Mutating a nanobody against a DRBM domain-containing protein

The target, a DRBM domain-containing protein from Bacteroidota: MKTENFTEELHDVQGIKIRVITYQIGNEHYCHVYNLDPGAVIARAGSSTKDLAKQRALQKAKQRLLSATGNH

The starting nanobody: QVQLVESGGGLVQAGGSLRLSCAASGSVSRIDEVGWYRQAPGKERELVAAIILHVGYTYYADSVKGRFTISRDNAKNTVYLQMNSLKPEDTAVYYCAANLFGGDPLYWGQGTQVTVSS

Folding the sequences together gives this model.
């Protein structure tokens, strides 16, 4: 199976740096989100479109990051 | 739907090396990403290294960067963690884990103990 449209993006979510990896295999797009400090894999998603895979993974990542940091 | 078995752990002196193996069986063609995690007593499990198999993208925690290398052998459905310049702080149970394409949950191995003596 051939991998296409690989992208890597760095985002900052309320001072937390994340890395967003997207790639395509066939008609499916996948997105993985990593927390850069401390290092962790935060969320993964797939979809028929890049934007929806990324949106789903980022929504999960943001929810998980906000829960882990709490309200100070 | 996938089974992961770790091997290669043991007792090693500080400065030494170990190579961990994560052998996969079952629906191996569906495996998306394989990661190595570790958990020391009284601490939370942390990601050490990961590889997205189809793209070869690798990630390393800062604490192991330059010392650990994740790799794969597709013919054997096995992912390796080469651990060099080991420190007592690396002492932990090491787990491999994988997700399947489109999924978020991880399938976990049983773990292998790594103990680094000073």
């Amino acid at each position: 199976m051939k991998t296409e449209n690989f992208t890597e993006e760095l985002h900052d979510v309320q001072g937390i740096k994340i890395r967003v990896i997207t790639y395509q295999i066939g008609n499916e797009h996948y997105c993985h989100v990593y927390n850069l400090d401390p290092g962790a894999v935060i969320a993964r998603a797939g979809s028929s479109t890049k934007d929806l895979a990324k949106q789903r993974a980022l929504q999960k990542a943001k929810q998980r990051l906000l829960s882990a940091t709490g309200n100070h | 739907q996938v089974q992961l078995v770790e091997s290669g752990g043991g007792l090693v002196q500080a400065g030494g090396s170990l190579r961990l193996s994560c052998a996969a069986s079952g629906s191996v063609s569906r495996i998306d990403e394989v990661g190595w995690y570790r958990q020391a007593p009284g601490k939370e499990r942390e990601l050490v290294a990961a590889i997205i198999l189809h793209v070869g993208y690798t990630y390393y925690a800062d604490s192991v960067k330059g010392r650990f290398t994740i790799s794969r052998d597709n013919a054997k459905n096995t992912v390796y963690l080469q651990m060099n310049s080991l420190k007592p702080e690396d002492t932990a149970v090491y787990y491999c884990a994988a997700n399947l394409f489109g999924g978020d949950p991880l399938y976990w191995g049983q773990g292998t103990q790594v103990t680094v003596s000073s």

The site is a face of the target's strands and the loops beside them. It offers hydrophobic and aromatic side chains, including F6, I21, Y23, I25, Y30, H32 and Y34, along with the charged E8, R19 and R44. The nanobody brings D32 and E33 from CDR1, positions 52 to 59 from CDR2, and positions 99 to 106 from CDR3, numbered sequentially rather than by an antibody scheme.

All structures and binding effects here are computed, and none has been tested experimentally. Mutations are always in the nanobody, and each variant is built on the best design so far, called the reference.

Predicted binding for I52L+L106D is far stronger than for the starting design. In CDR2, I52 lies against the target's I21, Y23 and H32, while leucine keeps only Y23. In CDR3, L106 rests on target R44, and the aspartate finds no stable partner. These losses do not explain the gain, though the nanobody's framework makes new contacts, L47 with target Y34 and D62 with target L36. Both mutations enter the reference.

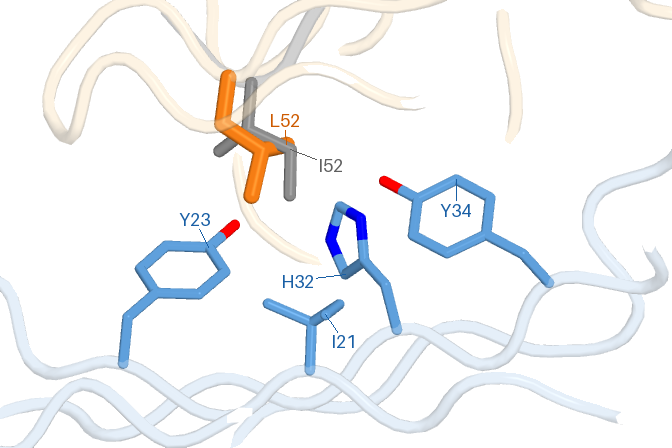
I52L near target I21, Y23, H32 and Y34, with the old side chain gray, the new one orange and the target's residues blue. These views use one predicted model apiece and draw its polar contacts as dashes; the description keeps to bonds found in a majority of the models.

In the model, D32L+V55I+Y57V moves binding sharply downward, and the complex cannot be placed reliably. In the reference, the nanobody's D32 hydrogen-bonds to target Y23 and H32, and V55 touches target T3 and Y23. Its Y57 covers target F6 and I21 and hydrogen-bonds to E8 and R19. Leucine and valine side chains cannot make those bonds, a plausible cost, though the three mutations cannot be separated.

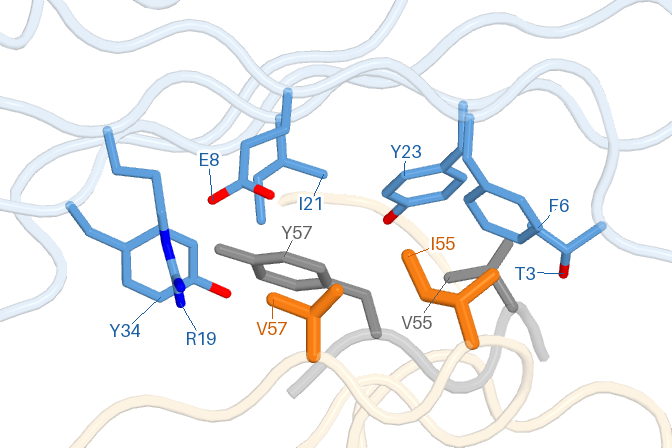
Y57V and V55I near target T3, F6, E8, R19, I21 and Y23.

E33Q+N99A+F101M falls far short of the reference in predicted binding, with no trustworthy pose. The nanobody's E33 forms a salt bridge with target R44 and a hydrogen bond with Y34, N99 leans on R44, and F101 meets target I25 and Y30. Neutralizing E33 while shortening N99 may leave the arginine poorly supported.

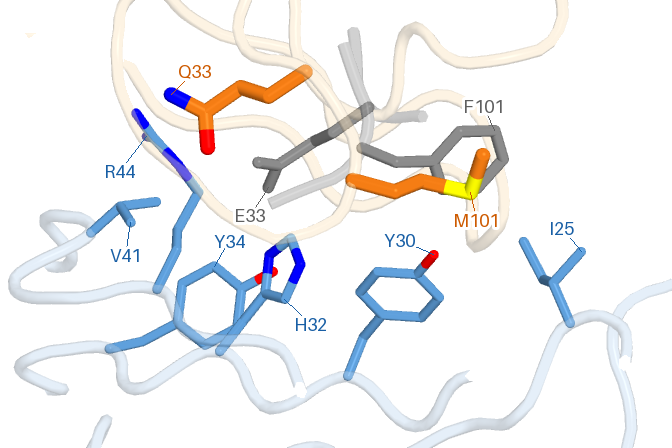
E33Q and F101M near target I25, Y30, H32, Y34 and R44.

According to the prediction, Y59E+G102N binds much worse than the reference, and its position on the target is uncertain. The nanobody's Y59 lies against target Y34 and L36 and hydrogen-bonds to the backbone of N35, while G102 only grazes target Y30 and R44. A charge may be unwelcome on the patch under 59, or the CDR3 loop may need glycine's flexibility.

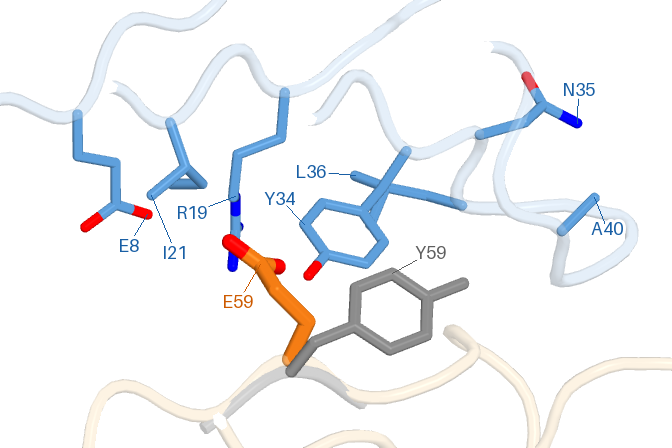
Y59E laid onto the earlier design's pose, near target Y34, N35 and L36.

Modeled binding for Y59Q+F101L+P105R is stronger than for the reference. Q59 keeps target Y34 but gives up L36 and the bond to N35. L101 reaches target I25 and Y30 just as phenylalanine does, so this contact does not require a ring. P105 touches target R44, whereas R105 has no lasting contact. Elsewhere, hydrogen bonds appear from the nanobody's E33, H54 and D104 to target H32, T3 and R44, respectively, which may contribute. No single mutation can take the credit, and all three are carried forward.

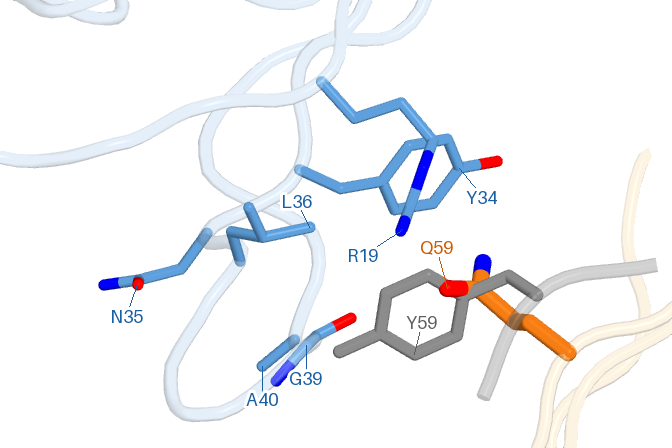
Y59Q near target Y34, N35 and L36.

With L52V+L101I+D104A, computed binding drops far below the reference. V52 retains target Y23 and adds H32, while I101 keeps target Y30 but loses I25. The biggest visible change is at 104, where aspartate hydrogen-bonds to target R44 and forms salt bridges with K60 and R64. Alanine does none of this, although the two branched replacements could also be costly.

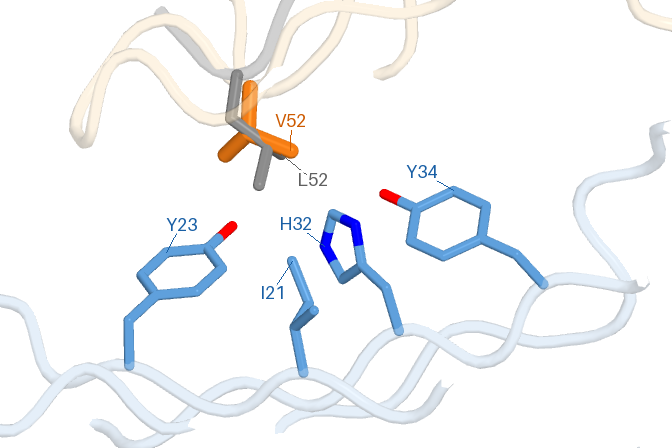
L52V near target I21, Y23, H32 and Y34.

N99E+G103D+D104Q is predicted to underperform the reference by a wide margin, and no dependable complex emerges. All three original residues border target R44, with G103 only brushing it. Extra acids might seem to suit an arginine, but this set also removes the charge that pairs with target K60 and R64 and replaces a glycine that may shape the loop.

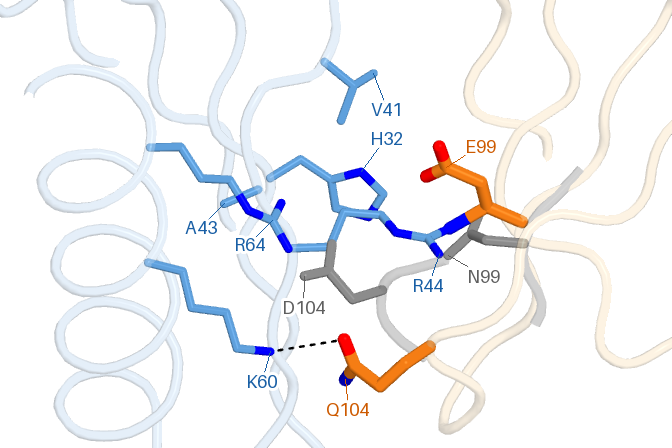
D104Q and N99E near target H32, R44, K60 and R64.

The prediction has L52F+N99F+G102S binding far worse than the reference, without a settled pose. The nanobody's L52 sits against target Y23, N99 sits against R44, and G102 lightly touches Y30 and G46. All three side chains grow, so crowding is possible, but there is no reliable structure to confirm it.

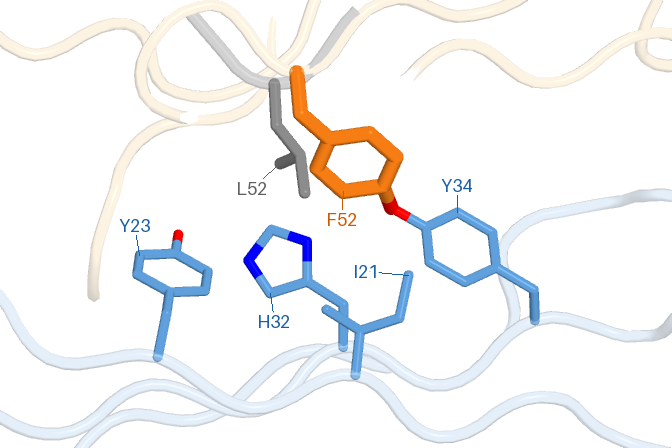
L52F near target I21, Y23, H32 and Y34.

Predicted binding for N99E alone is far weaker than for the reference, and the model cannot dock it convincingly. This mutation is therefore enough to account for the result of N99E+G103D+D104Q. Glutamate could in principle pair with target R44, but the nanobody's E33 already does so. The compact, neutral asparagine may suit the remaining space or help hold CDR3 in shape.

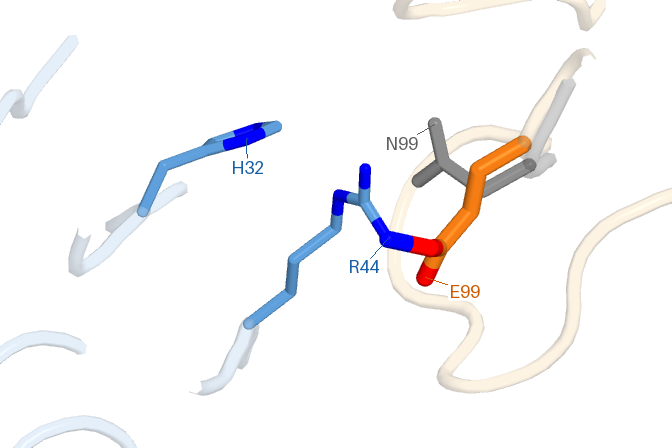
N99E near target H32 and R44.

In the model, Y57Q+D106Q moves binding steeply downward. Q57 still touches target F6 and I21 but loses tyrosine's contact and hydrogen bond with E8. In the current reference D106 forms a salt bridge with target R44, which Q106 only skims. Either loss could matter, and a new hydrogen bond from the nanobody's N99 to R44 does not appear to compensate.

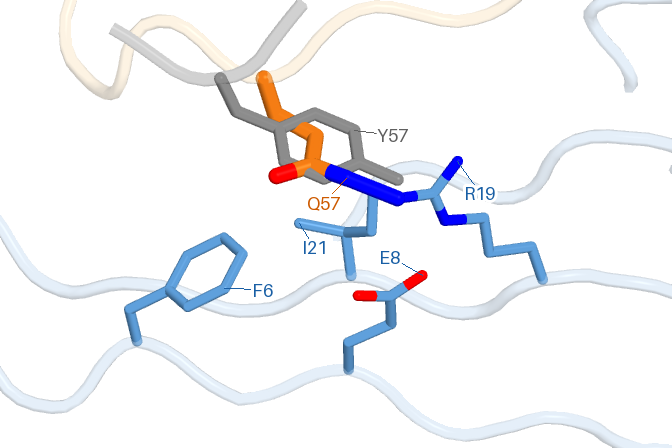
Y57Q near target F6, E8, R19 and I21.

N99Q+D104V trails the reference by a long way in predicted binding, and its pose is unresolved. Glutamine lengthens the side chain beside target R44 without adding charge, and valine removes the acid that meets target K60 and R64. The result fits a preference for asparagine itself at 99, though the change at 104 clouds that reading.

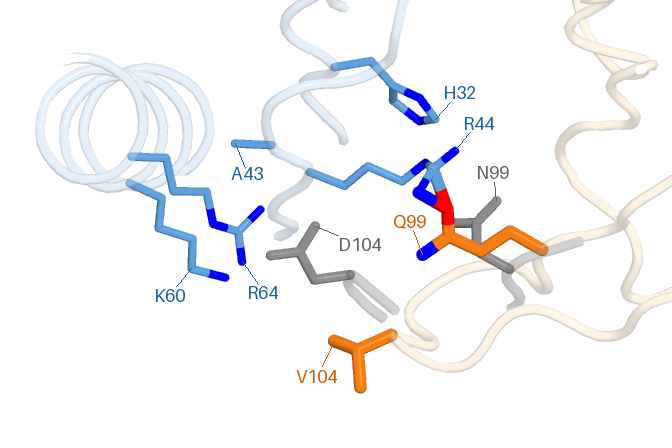
D104V and N99Q near target H32, R44, K60 and R64.

According to the prediction, Q59F binds better than the reference. Glutamine touches only target Y34, while phenylalanine spreads across Y34, N35 and L36. The broad nonpolar ring probably covers this patch more fully, even without a hydroxyl. The nanobody's L47 also regains target Y34 and a backbone hydrogen bond with G39, while its D104 loses the hydrogen bonds to R44. Q59F joins the reference.

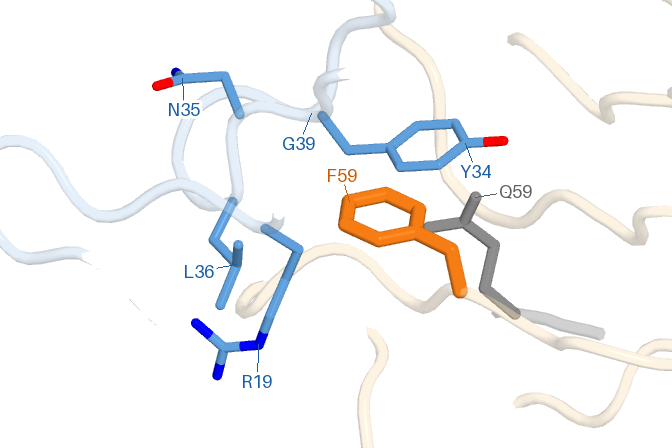
Q59F near target Y34, N35 and L36.

Modeled binding for D104N is about level with the reference. With F59 in place, D104 makes only glancing contact with target R44, and asparagine has no persistent contact. The charge thus seems dispensable in this background. That is a reason for caution in blaming position 104 for the earlier losses, which all involve other mutations too.

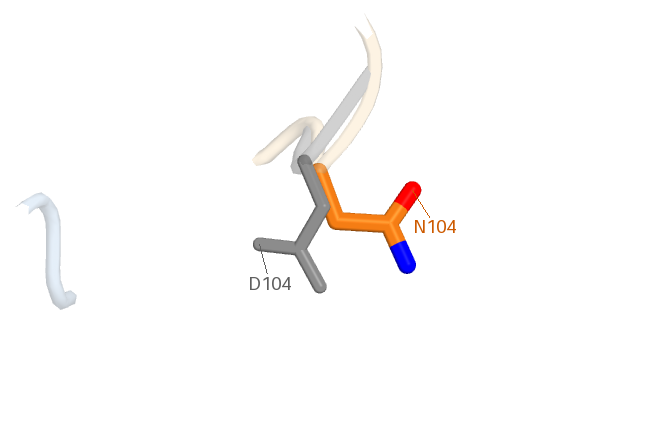
D104N, with no target residue close enough to be drawn.

After L52I+Y57I, computed binding falls well below the reference. I52 touches target H32 as well as Y23. I57 holds on to target F6 and I21 but loses Y34 and the hydrogen bond to E8, so hydrophobicity alone may not replace tyrosine's reach and hydroxyl. Restoring the starting isoleucine at 52 may also contribute.

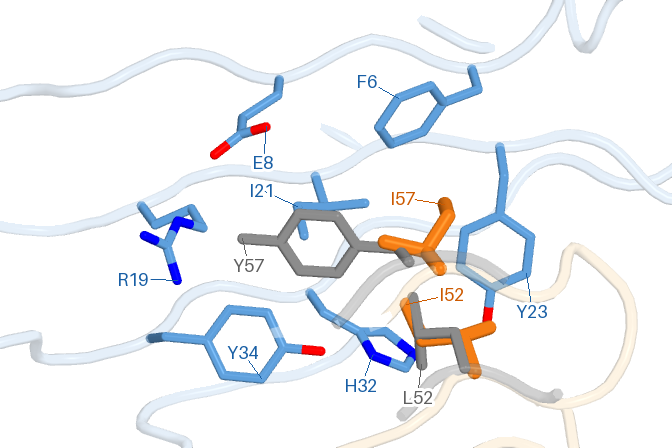
Y57I and L52I near target F6, E8, I21, Y23, H32 and Y34.

V55N is predicted to fall far behind the reference. Valine nestles among target T3, F6 and Y23, while asparagine retains only T3. The nearby Y57 of the nanobody also loses target I21 and Y34. A polar amide seems poorly suited to this aromatic corner, and as a lone mutation it gives clear support for valine here.

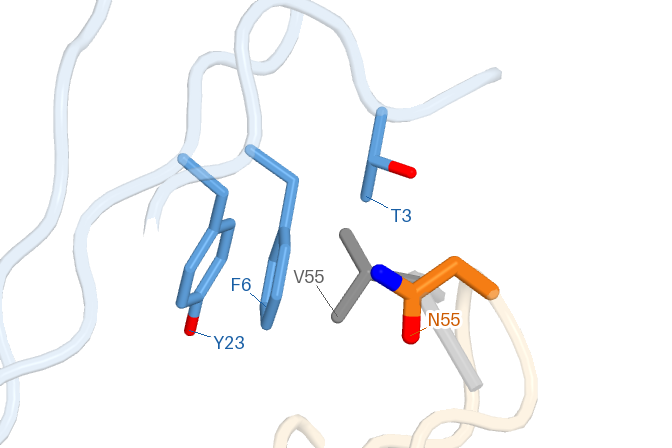
V55N near target T3, F6 and Y23.

The prediction has Y57T+F59I binding worse than the reference. Of tyrosine's target partners, T57 keeps only F6, losing E8, I21 and Y34. I59 keeps target Y34 and picks up I21, but leaves N35 and L36. The smaller side chains probably cover less of the surface than the two rings do.

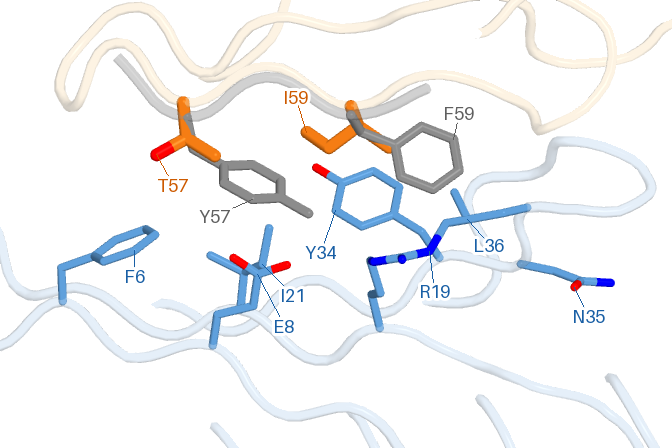
Y57T and F59I near target F6, E8, I21, Y34, N35 and L36.

The best design overall carries I52L+Y59F+F101L+P105R+L106D. Its interface is modeled with confidence, and its predicted binding is far stronger than that of the starting nanobody.

Its sequence: QVQLVESGGGLVQAGGSLRLSCAASGSVSRIDEVGWYRQAPGKERELVAAILLHVGYTFYADSVKGRFTISRDNAKNTVYLQMNSLKPEDTAVYYCAANLLGGDRDYWGQGTQVTVSS

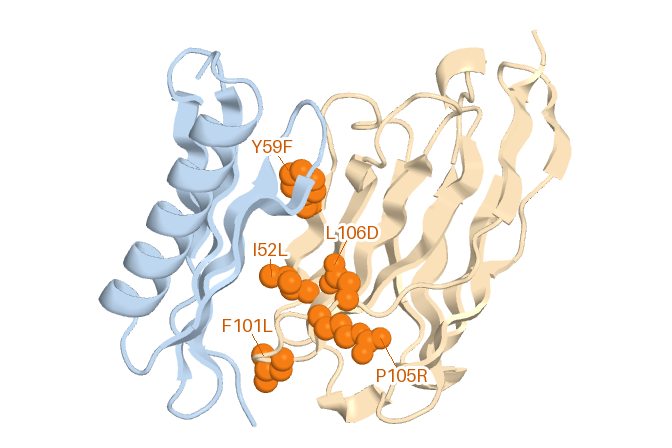
The whole final complex, with the target pale blue, the nanobody pale orange and the side chains that differ from the start as orange spheres.

For this target, the predictions favor a binder whose CDR2 covers the aromatic face with well-fitted side chains. That means valine at 55 against target F6 and Y23, phenylalanine at 59 over Y34 to L36, and tyrosine at 57 spanning F6, I21 and Y34 while hydrogen-bonding to E8. Leucines at 52 and 101 meet target Y23 and the I25 and Y30 patch, respectively. The evidence is most direct for 55 and 59, since 52, 57 and 101 change only alongside other positions.

Around target R44, the predictions favor the neutral N99, with E33 and D106 supplying salt bridges, though neither acid is tested alone. Position 104 accepts aspartate or asparagine in the final background. The clearest things to avoid are glutamate at 99 and asparagine at 55. Replacing Y57, N99 or the CDR3 glycines also looks risky, as every variant that does so is predicted to bind more weakly.